# Reading a nanobody interface with a MerR family regulator

The target is a MerR family transcriptional regulator from an unclassified Pseudonocardia, possibly just one domain of the protein.

Target sequence: MTDRPPTRANLASTSAAARSLGVHQSTLSRWASTGVVHPEARTVGGHMRWDLQKLRDELEAAGAVLPTSQD

The binder is a nanobody (VHH), which starts as: QVQLVESGGGLVQPGGSLRLSCAASGFTISLGAVGWYRQAPGKQRELVARFTSRRPPSYADSVKGRFTISGDNAKNTVYLQMNSLKPEDTAVYYCNARRLDLGSDYPPDEYWGQGTQVTVSS

Backbone model:
């Protein structure tokens, strides 16, 4: 069932998520608004929070070739 | 320019097997995501399996353990091996290819084949 345990406390901000991918924050925000990727949660103030592994999985499903993470 | 040509569909009895092929041209299968979708009459198209670079394939829950997606980079072809077929698997099966450039704000490029009919009937 769970290939990766949920890590609720490790959600990243949009700026941190964009930095981990090497893209501008505005690019990640646009991908979210157009449905290419989906934040795991939103704060009360509406700020997006990201599960970085889920985000990488969604980008690869959209056809991105991502750098291999250090294992 | 990009073409995806499906083959291998047909009529088969429950419990049987089929192997679908998606031969790609103008698109390098290792540089994007290639997958199979299916659409039964009166239903929405649904993802069946996806093959991506550097990741294990993903599958719809309804086909796990019965279907296997694989790729042959030398032939630039993606396969769907379908075993233990059920009447519920009856649908038109479409090959889909996607490519997203990380340096771009634009949506992914997306391409579809024309589909191949799979019919599972007694």
């Amino acid at each position: 069932m769970t290939d990766r345990p949920p890590t609720r406390a490790n959600l990243a901000s949009t700026s941190a998520a964009a930095r981990s991918l090497g893209v501008h924050q505005s690019t990640l925000s646009r991908w979210a608004s157009t449905g290419v990727v989906h934040p795991e949660a939103r704060t009360v103030g509406g700020h997006m929070r990201w599960d970085l592994q889920k985000l990488r999985d969604e980008l690869e499903a959209a056809g991105a070739v991502l750098p291999t993470s250090q294992d | 320019q990009v073409q995806l040509v499906e083959s291998g569909g047909g009529l088969v009895q429950p419990g049987g097997s089929l192997r679908l092929s998606c031969a790609a041209s103008g698109f390098t299968i290792s540089l994007g995501a290639v997958g199979w979708y299916r659409q039964a009459p009166g239903k929405q198209r649904e993802l069946v399996a996806r093959f991506t670079s550097r990741r294990p394939p993903s599958y719809a829950d309804s086909v796990k353990g019965r279907f296997t997606i694989s790729g042959d980079n030398a032939k630039n072809t993606v396969y769907l091996q379908m075993n233990s077929l059920k009447p519920e698997d009856t649908a038109v099966y479409y090959c889909n290819a996607r490519r997203l450039d990380l340096g771009s704000d634009y949506p992914p490029d997306e391409y579809w084949g024309q589909g191949t009919q799979v019919t599972v009937s007694s």

Numbering is sequential along each chain and follows no antibody scheme. The site on the target includes helical residues T27, R30, W31 and E60 to A62, along with loop residues V36 and G63 to L66. The nanobody's CDR3 loop initially lies across target W31, A62 and A64, CDR2 reaches target E60 and A61, and CDR1 sits at the margin.

Every structure here is computed, and every effect reflects a model's rating of the interface, not a measurement. Each trial mutates the incumbent, the best design so far, and its mutations carry forward only if the predicted effect is positive.

## CDR2 and the charged edges

Trial 1 makes R54L and R55P. Binder R54 hydrogen-bonds to target T68, while R55 forms a salt bridge with target E60. The predicted effect is strongly negative, and the model cannot place the binder reliably. Removing both arginines may leave this loop poorly matched to an acidic surface, though their contributions cannot be separated.

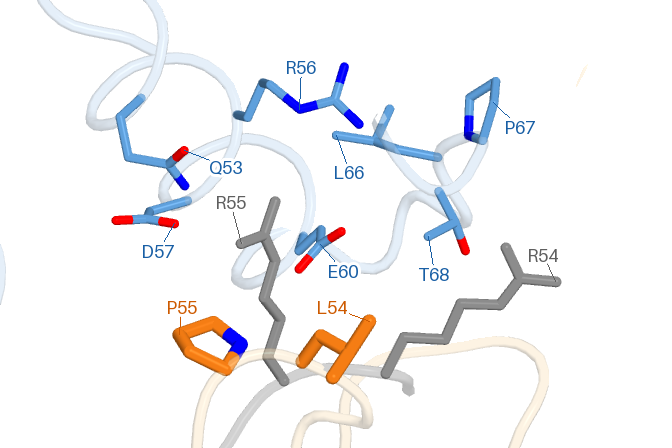
R54L and R55P are overlaid on the incumbent's pose near target D57, E60 and T68, with old side chains gray, new ones orange and target residues blue. Only one of the repeated predictions is pictured each time, with dashes for its possible hydrogen bonds; some don't hold up in repeat predictions, and the text doesn't count them.

Trial 2 pairs R50F with D105V. Binder R50 rests against target A61, and D105 makes a hydrogen bond to target T27 and a salt bridge to R30. The predicted effect is neutral. Both new side chains pack against the same partners, and binder T52 gains contact with target E60. Nonpolar packing may offset the lost polar bonds.

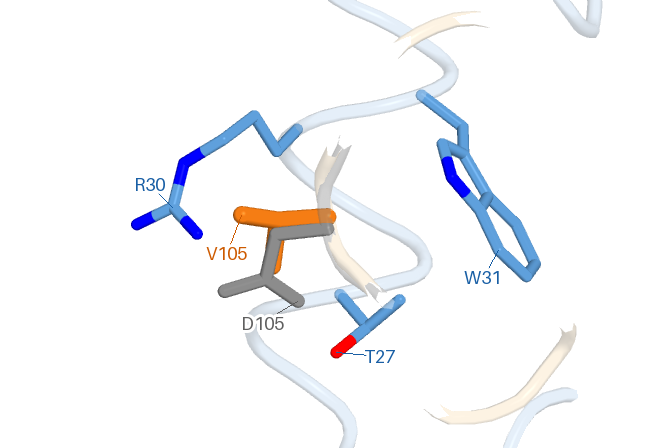
D105V is shown beside target T27, R30 and W31.

## Around the target's helix end

In trial 3, A33K and S104R replace small residues: A33 grazes target E60, A61 and G63, and S104 grazes target T27 and W31. The prediction turns sharply negative. No dependable binding geometry emerges, perhaps because a long, charged side chain is hard to accommodate at one or both positions.

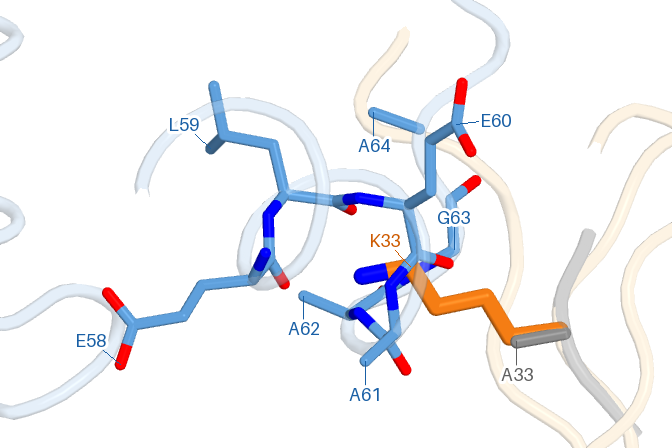
A33K is overlaid on the incumbent's pose near target E60, A61 and G63.

Trial 4 combines L31I, R98Q and S104N. Binder R98 packs against target A62, whereas L31 only brushes target G63 and V65, and S104 brushes target T27 and W31. Together they have a large negative predicted effect. Lost packing at position 98 is one possible cause, but there is no trustworthy complex to inspect.

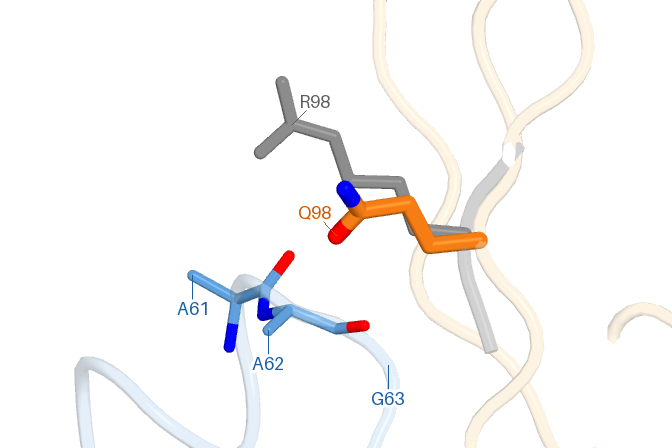
R98Q is superimposed on the incumbent's pose beside target A61, A62 and G63.

Trial 5 introduces S53V and R54Y. Binder S53 has no consistent partner, and R54 hydrogen-bonds to target T68. The predicted effect is strongly negative, leaving the binder's placement uncertain. A branched valine next to a bulky ring may not suit this polar turn of CDR2.

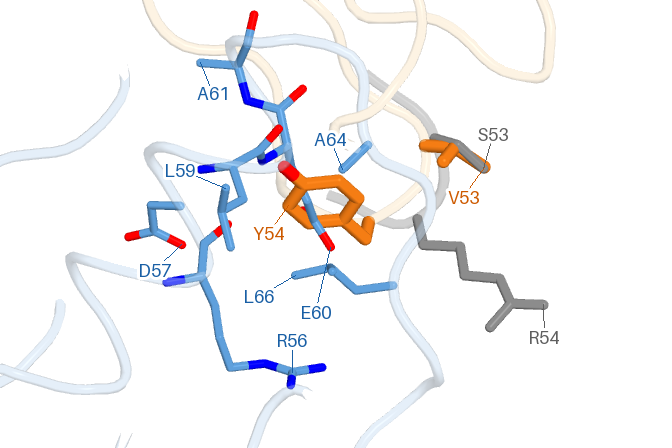
S53V and R54Y are laid onto the incumbent's pose near target D57, E60 and L66.

Trial 6 tests A33R with L100N. Binder A33 lightly touches the helix end, while L100 nestles against target W31, A62 and A64 and shares a backbone hydrogen bond with G63. A large negative effect is predicted, without a reliable pose. Polar asparagine is plausibly a poor match for that hydrophobic patch, although the arginine could also be responsible.

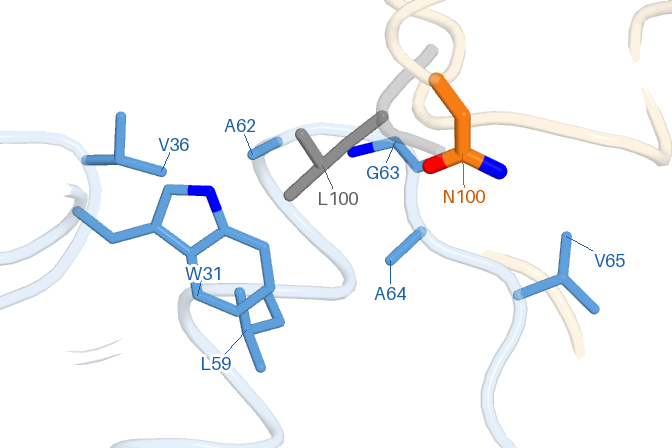
L100N is overlaid on the incumbent's pose among target W31, A62, G63 and A64.

## CDR1 and the opposite rim

Trial 7 makes the single mutation G32D, at a glycine that skims target G63 and V65. The predicted effect is positive, and this design becomes the incumbent.

Binder D32 now packs against target E60 despite their like charges. Binder S30 hydrogen-bonds to the backbone of target E60 and contacts G63, and binder T28 meets target V65. Meanwhile, binder R50 and R55 lose their hold on target A61 and E60. The added CDR1 contacts may outweigh those losses, since the charge pairing itself does not explain the gain.

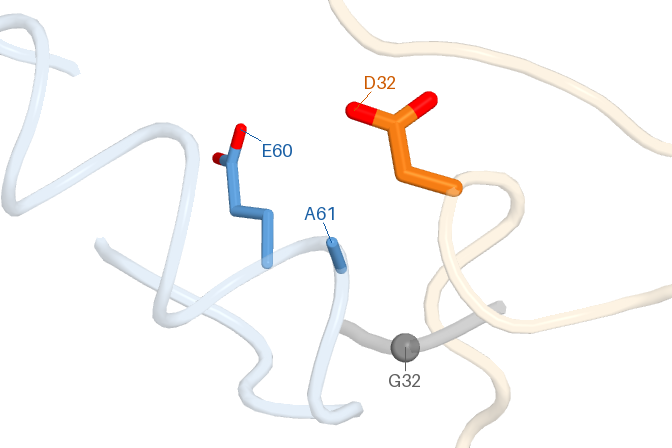
G32D is shown near target E60 and A61, with the old binder laid onto the new pose.

Trial 8 applies L31Q, D32G and D105P. In the incumbent, L31 has no steady partner, D32 lies against target E60, and D105 contacts target R30. The predicted effect is positive. With glycine restored, the new incumbent differs from the start by L31Q and D105P.

Binder P105 packs against target T27 and R30, while Q31 only grazes target G63 and V65. The recent T28 and S30 contacts of CDR1 disappear, and binder R50 and R55 regain theirs. Proline may steady CDR3 by restricting its backbone, but no single mutation can take the credit.

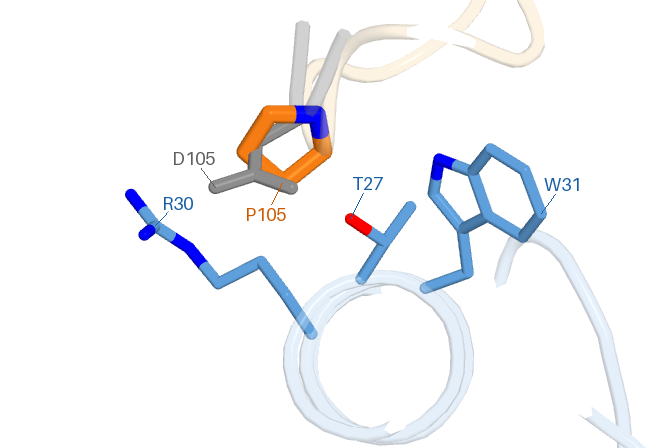
D105P appears next to target T27, R30 and W31.

Trial 9 changes the same positions through Q31M, G32N and P105V. The first two residues skim target G63 and V65, and the proline rests on target T27 and R30. Here the predicted effect is strongly negative. Binder M31 has no steady contact and V105 scarcely reaches target R30. Binder N32 hydrogen-bonds to target E60, and CDR1 again gains contacts at the expense of CDR2. A similar exchange accompanies the gain in trial 7, so reduced packing at position 105 may matter more.

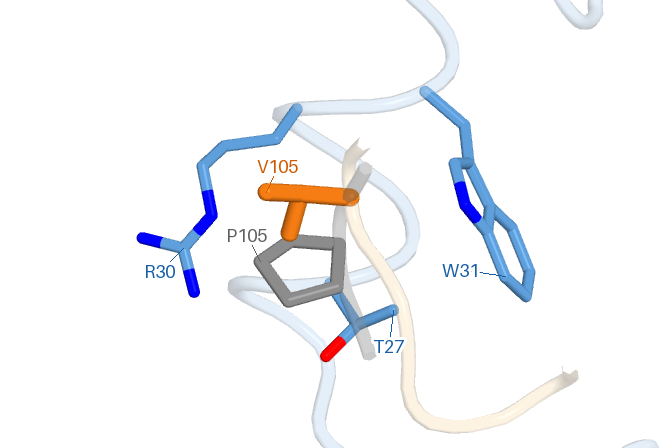
P105V is drawn with target T27, R30 and W31.

## CDR3 on the hydrophobic surface

Trial 10 brings in R54F and L102Y. Binder R54 currently touches target V65, and L102 sits among target V23, W31, A64 and L66. The pair has a strongly negative predicted effect. Binder F54 keeps the valine contact. Y102 reaches target L21 and P67 and hydrogen-bonds to the L21 backbone, but loses A64. Extra contacts need not mean a better fit, and either ring may be awkward here.

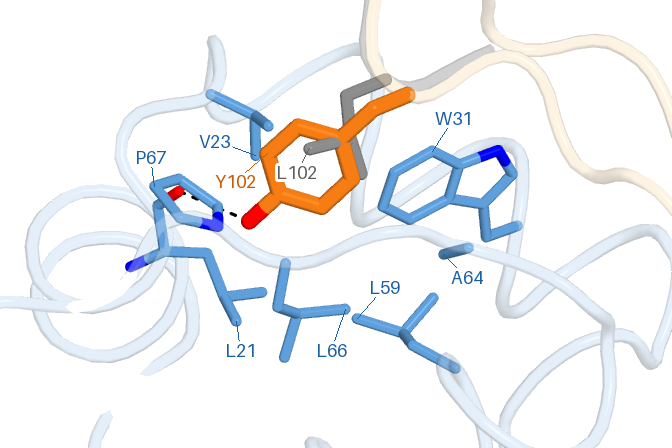
L102Y is shown among target L21, V23, W31, A64, L66 and P67.

Trial 11 makes P107Q alone, where the proline lightly touches target T34 and V36. Its predicted effect is negative. Glutamine packs against both residues and hydrogen-bonds to the backbone of target T34, so the contacts do not explain the decline. The proline may chiefly help shape CDR3.

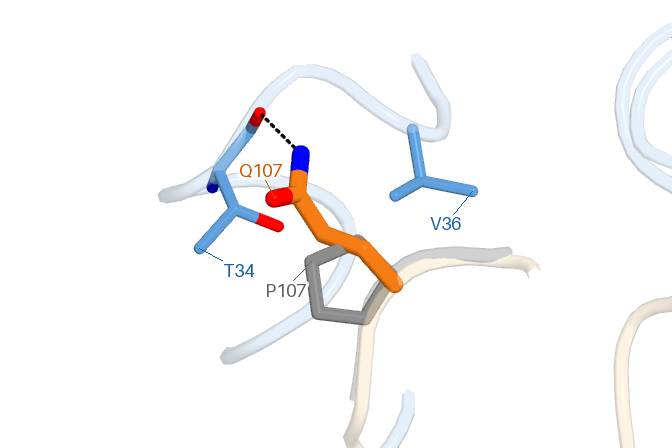
P107Q appears beside target T34 and V36.

Trial 12 couples R54S with R98K, replacing arginines that contact target V65 and A62, respectively. The prediction is essentially unchanged. Binder S54 just brushes target E60, and K98 preserves the packing against target A62. Lysine's long chain probably stands in for arginine's, and R54 seems dispensable in this design, which still has R55.

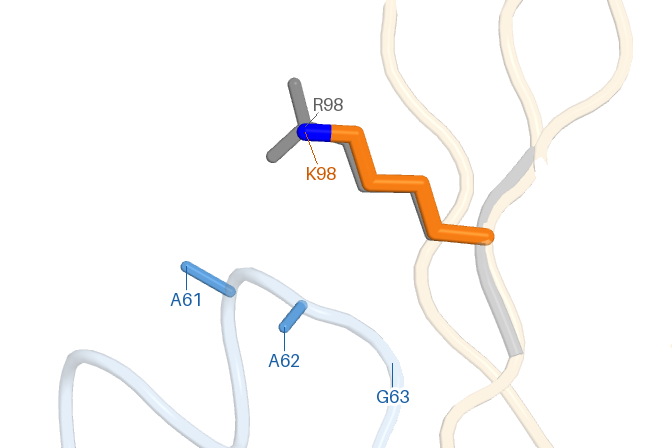
R98K is shown with target A61, A62 and G63.

Trial 13 combines Q31G and L102Y. Binder Q31 grazes target G63 and V65, while L102 contacts target V23, W31, A64 and L66. A negative effect is predicted. The tyrosine again trades target A64 for L21 and P67. Binder R54 gains a hydrogen bond to the backbone of target L66, but the backbone of binder Y106 loses its bond to target W31. Both tyrosine variants hint that leucine fits better, although neither isolates the mutation.

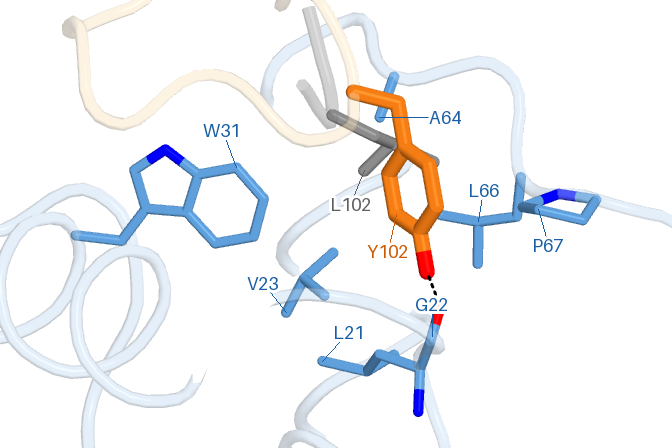
L102Y is drawn against target L21, V23, W31, L66 and P67.

## The acidic patch and the CDR3 backbone

Trial 14 makes R55P and Y106F. Binder R55 forms salt bridges with target D57 and E60, and the Y106 backbone hydrogen-bonds to target W31. The predicted effect is positive, and both mutations join the incumbent.

Binder P55 has no consistent contact, but its neighbor R54 takes over both salt bridges. Binder T52 and S53 gain packing against target E60 and V65, and F106 keeps the backbone bond, which needs no side-chain hydroxyl. Proline may reorganize CDR2 around the remaining arginine, an option missing in trial 1, though Y106F could also contribute.

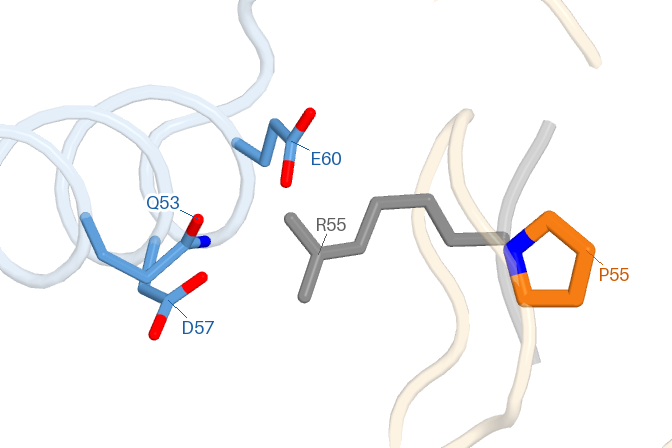
R55P is shown near target Q53, D57 and E60.

Trial 15 introduces S53V, L100I and P108V. Binder S53 contacts target V65, L100 lies against target W31, A62 and A64, and P108 covers target V36 and A62. The predicted effect is heavily negative, and no convincing complex forms. All the replacements branch close to the backbone, so shape may be the problem despite their hydrophobic character.

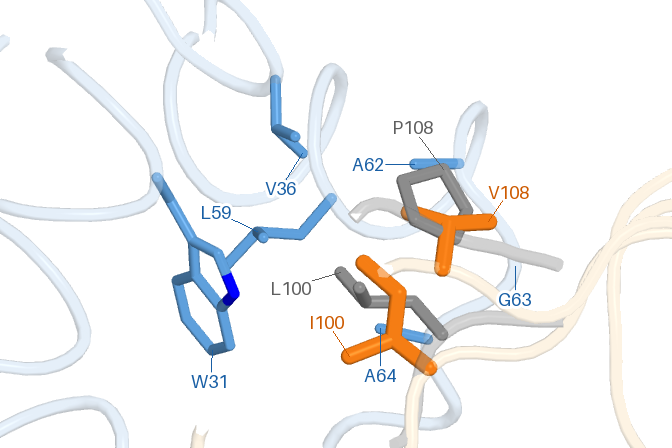
L100I and P108V are overlaid on the incumbent's pose near target W31, V36, A62 and A64.

Trial 16 pairs R54T with P105S. The arginine bridges to target D57 and E60, and the proline packs against target T27 and R30. The model predicts a large negative effect. Binder T54 offers only a hydrogen bond to target E60. Binder S105 retains its partners, but F106 loses its backbone bond to target W31. Lost charge pairing and a looser CDR3 are both plausible causes.

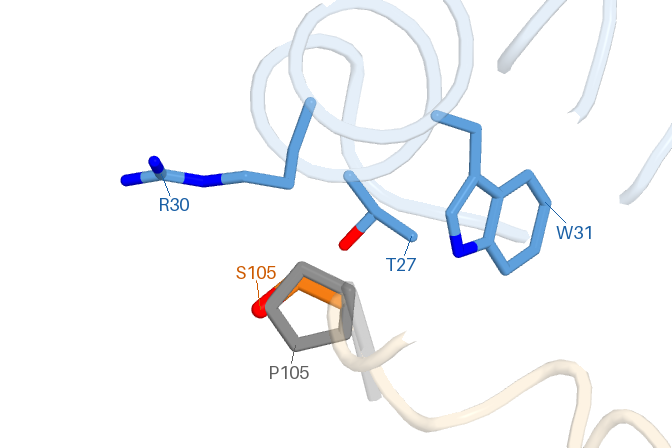
P105S appears with target T27, R30 and W31.

## Contacts with target A61 and A62

Trial 17 tests A33Y, at an alanine that now packs against target A61. The predicted effect is negative. Tyrosine keeps that contact and binder R98 gains a hydrogen bond to the backbone of target A61, but the binder's S104 backbone loses its bond to target W31. The added bulk may nudge the binder enough to disturb CDR3.

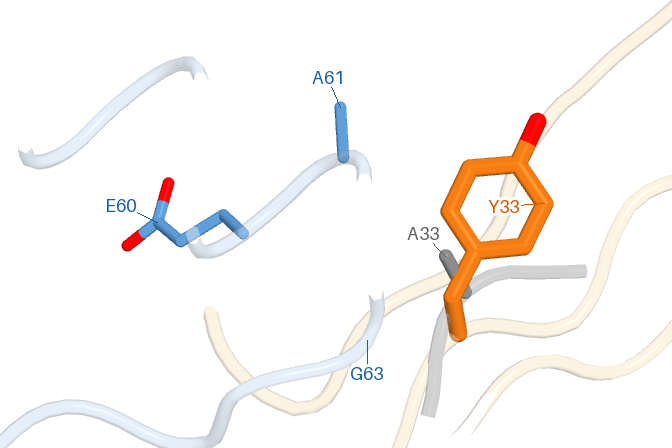
A33Y is shown beside target E60, A61 and G63.

Trial 18 combines S30D, R98G and R99M. Binder R98 rests on target A62, while S30 skims target V65 and R99 skims target A62 and G63. The predicted effect proves strongly negative. Binder D30 and M99 remain marginal, and G98 hardly reaches the target, although R50 gains a hydrogen bond to the backbone of target A61. Losing the side chain at 98 may cost packing, and the shift in charge could matter too.

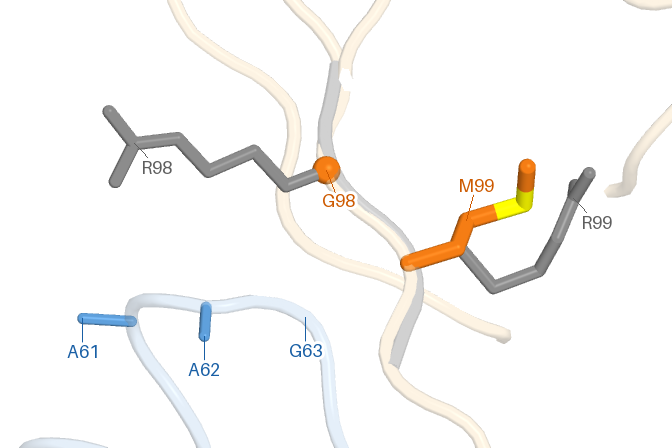
R98G and R99M are drawn near target A61, A62 and G63.

Trial 19 makes R98K alone, at the arginine lying against target A62. No appreciable effect is predicted, so the incumbent stays. Lysine makes the same contact, suggesting that this position does not depend on arginine's guanidinium group.

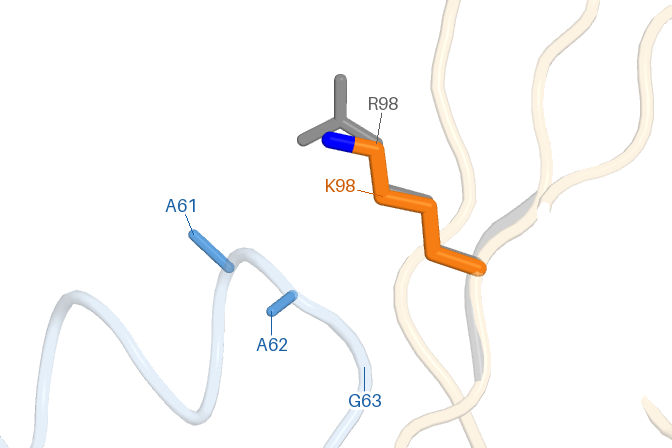
R98K appears alongside target A61, A62 and G63.

## The whole interface

The best design comes from trial 14 and carries L31Q, R55P, D105P and Y106F. Relative to the start, their combined predicted effect is strongly positive, and the interface is modelled with confidence.

Final sequence: QVQLVESGGGLVQPGGSLRLSCAASGFTISQGAVGWYRQAPGKQRELVARFTSRPPPSYADSVKGRFTISGDNAKNTVYLQMNSLKPEDTAVYYCNARRLDLGSPFPPDEYWGQGTQVTVSS

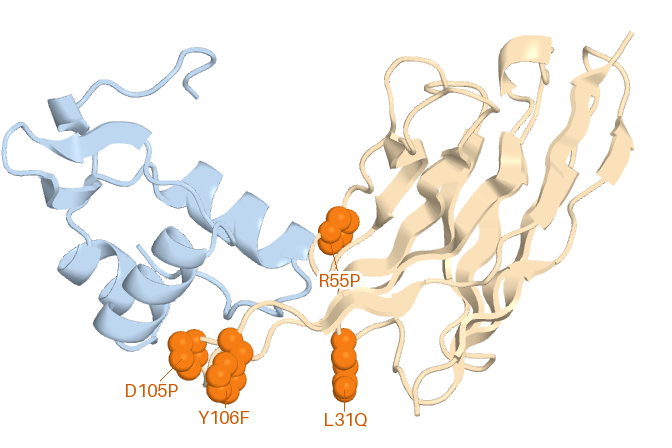
The final complex shows the target in pale blue and the binder in pale orange, with side chains that differ from the start as orange spheres.

The predictions favor a hydrophobic CDR3 fitted around target W31, A62 and A64. Binder leucines 100 and 102 supply the central packing, supported by backbone hydrogen bonds from positions 100, 104 and 106. Prolines at 105 and 108 cover the flanks, and proline is preferred to glutamine at 107. A long side chain at 98, either arginine or lysine, serves for contact with target A62.

In CDR2, the predictions favor an arginine available to target D57 and E60, best seen as binder R54 beside P55. Binder R50, T52 and S53 add packing nearby, and in CDR1 a small alanine at 33 suits target A61.

The predictions argue against bulk at binder position 33 and against removing both arginines at 54 and 55. From combined mutations only, they also caution against valine at 53, aromatic rings at 54 or 102, glutamine or glycine at 98, and replacing L100. Against this target, preserving loop shape and close fit appears to matter more than adding contacts.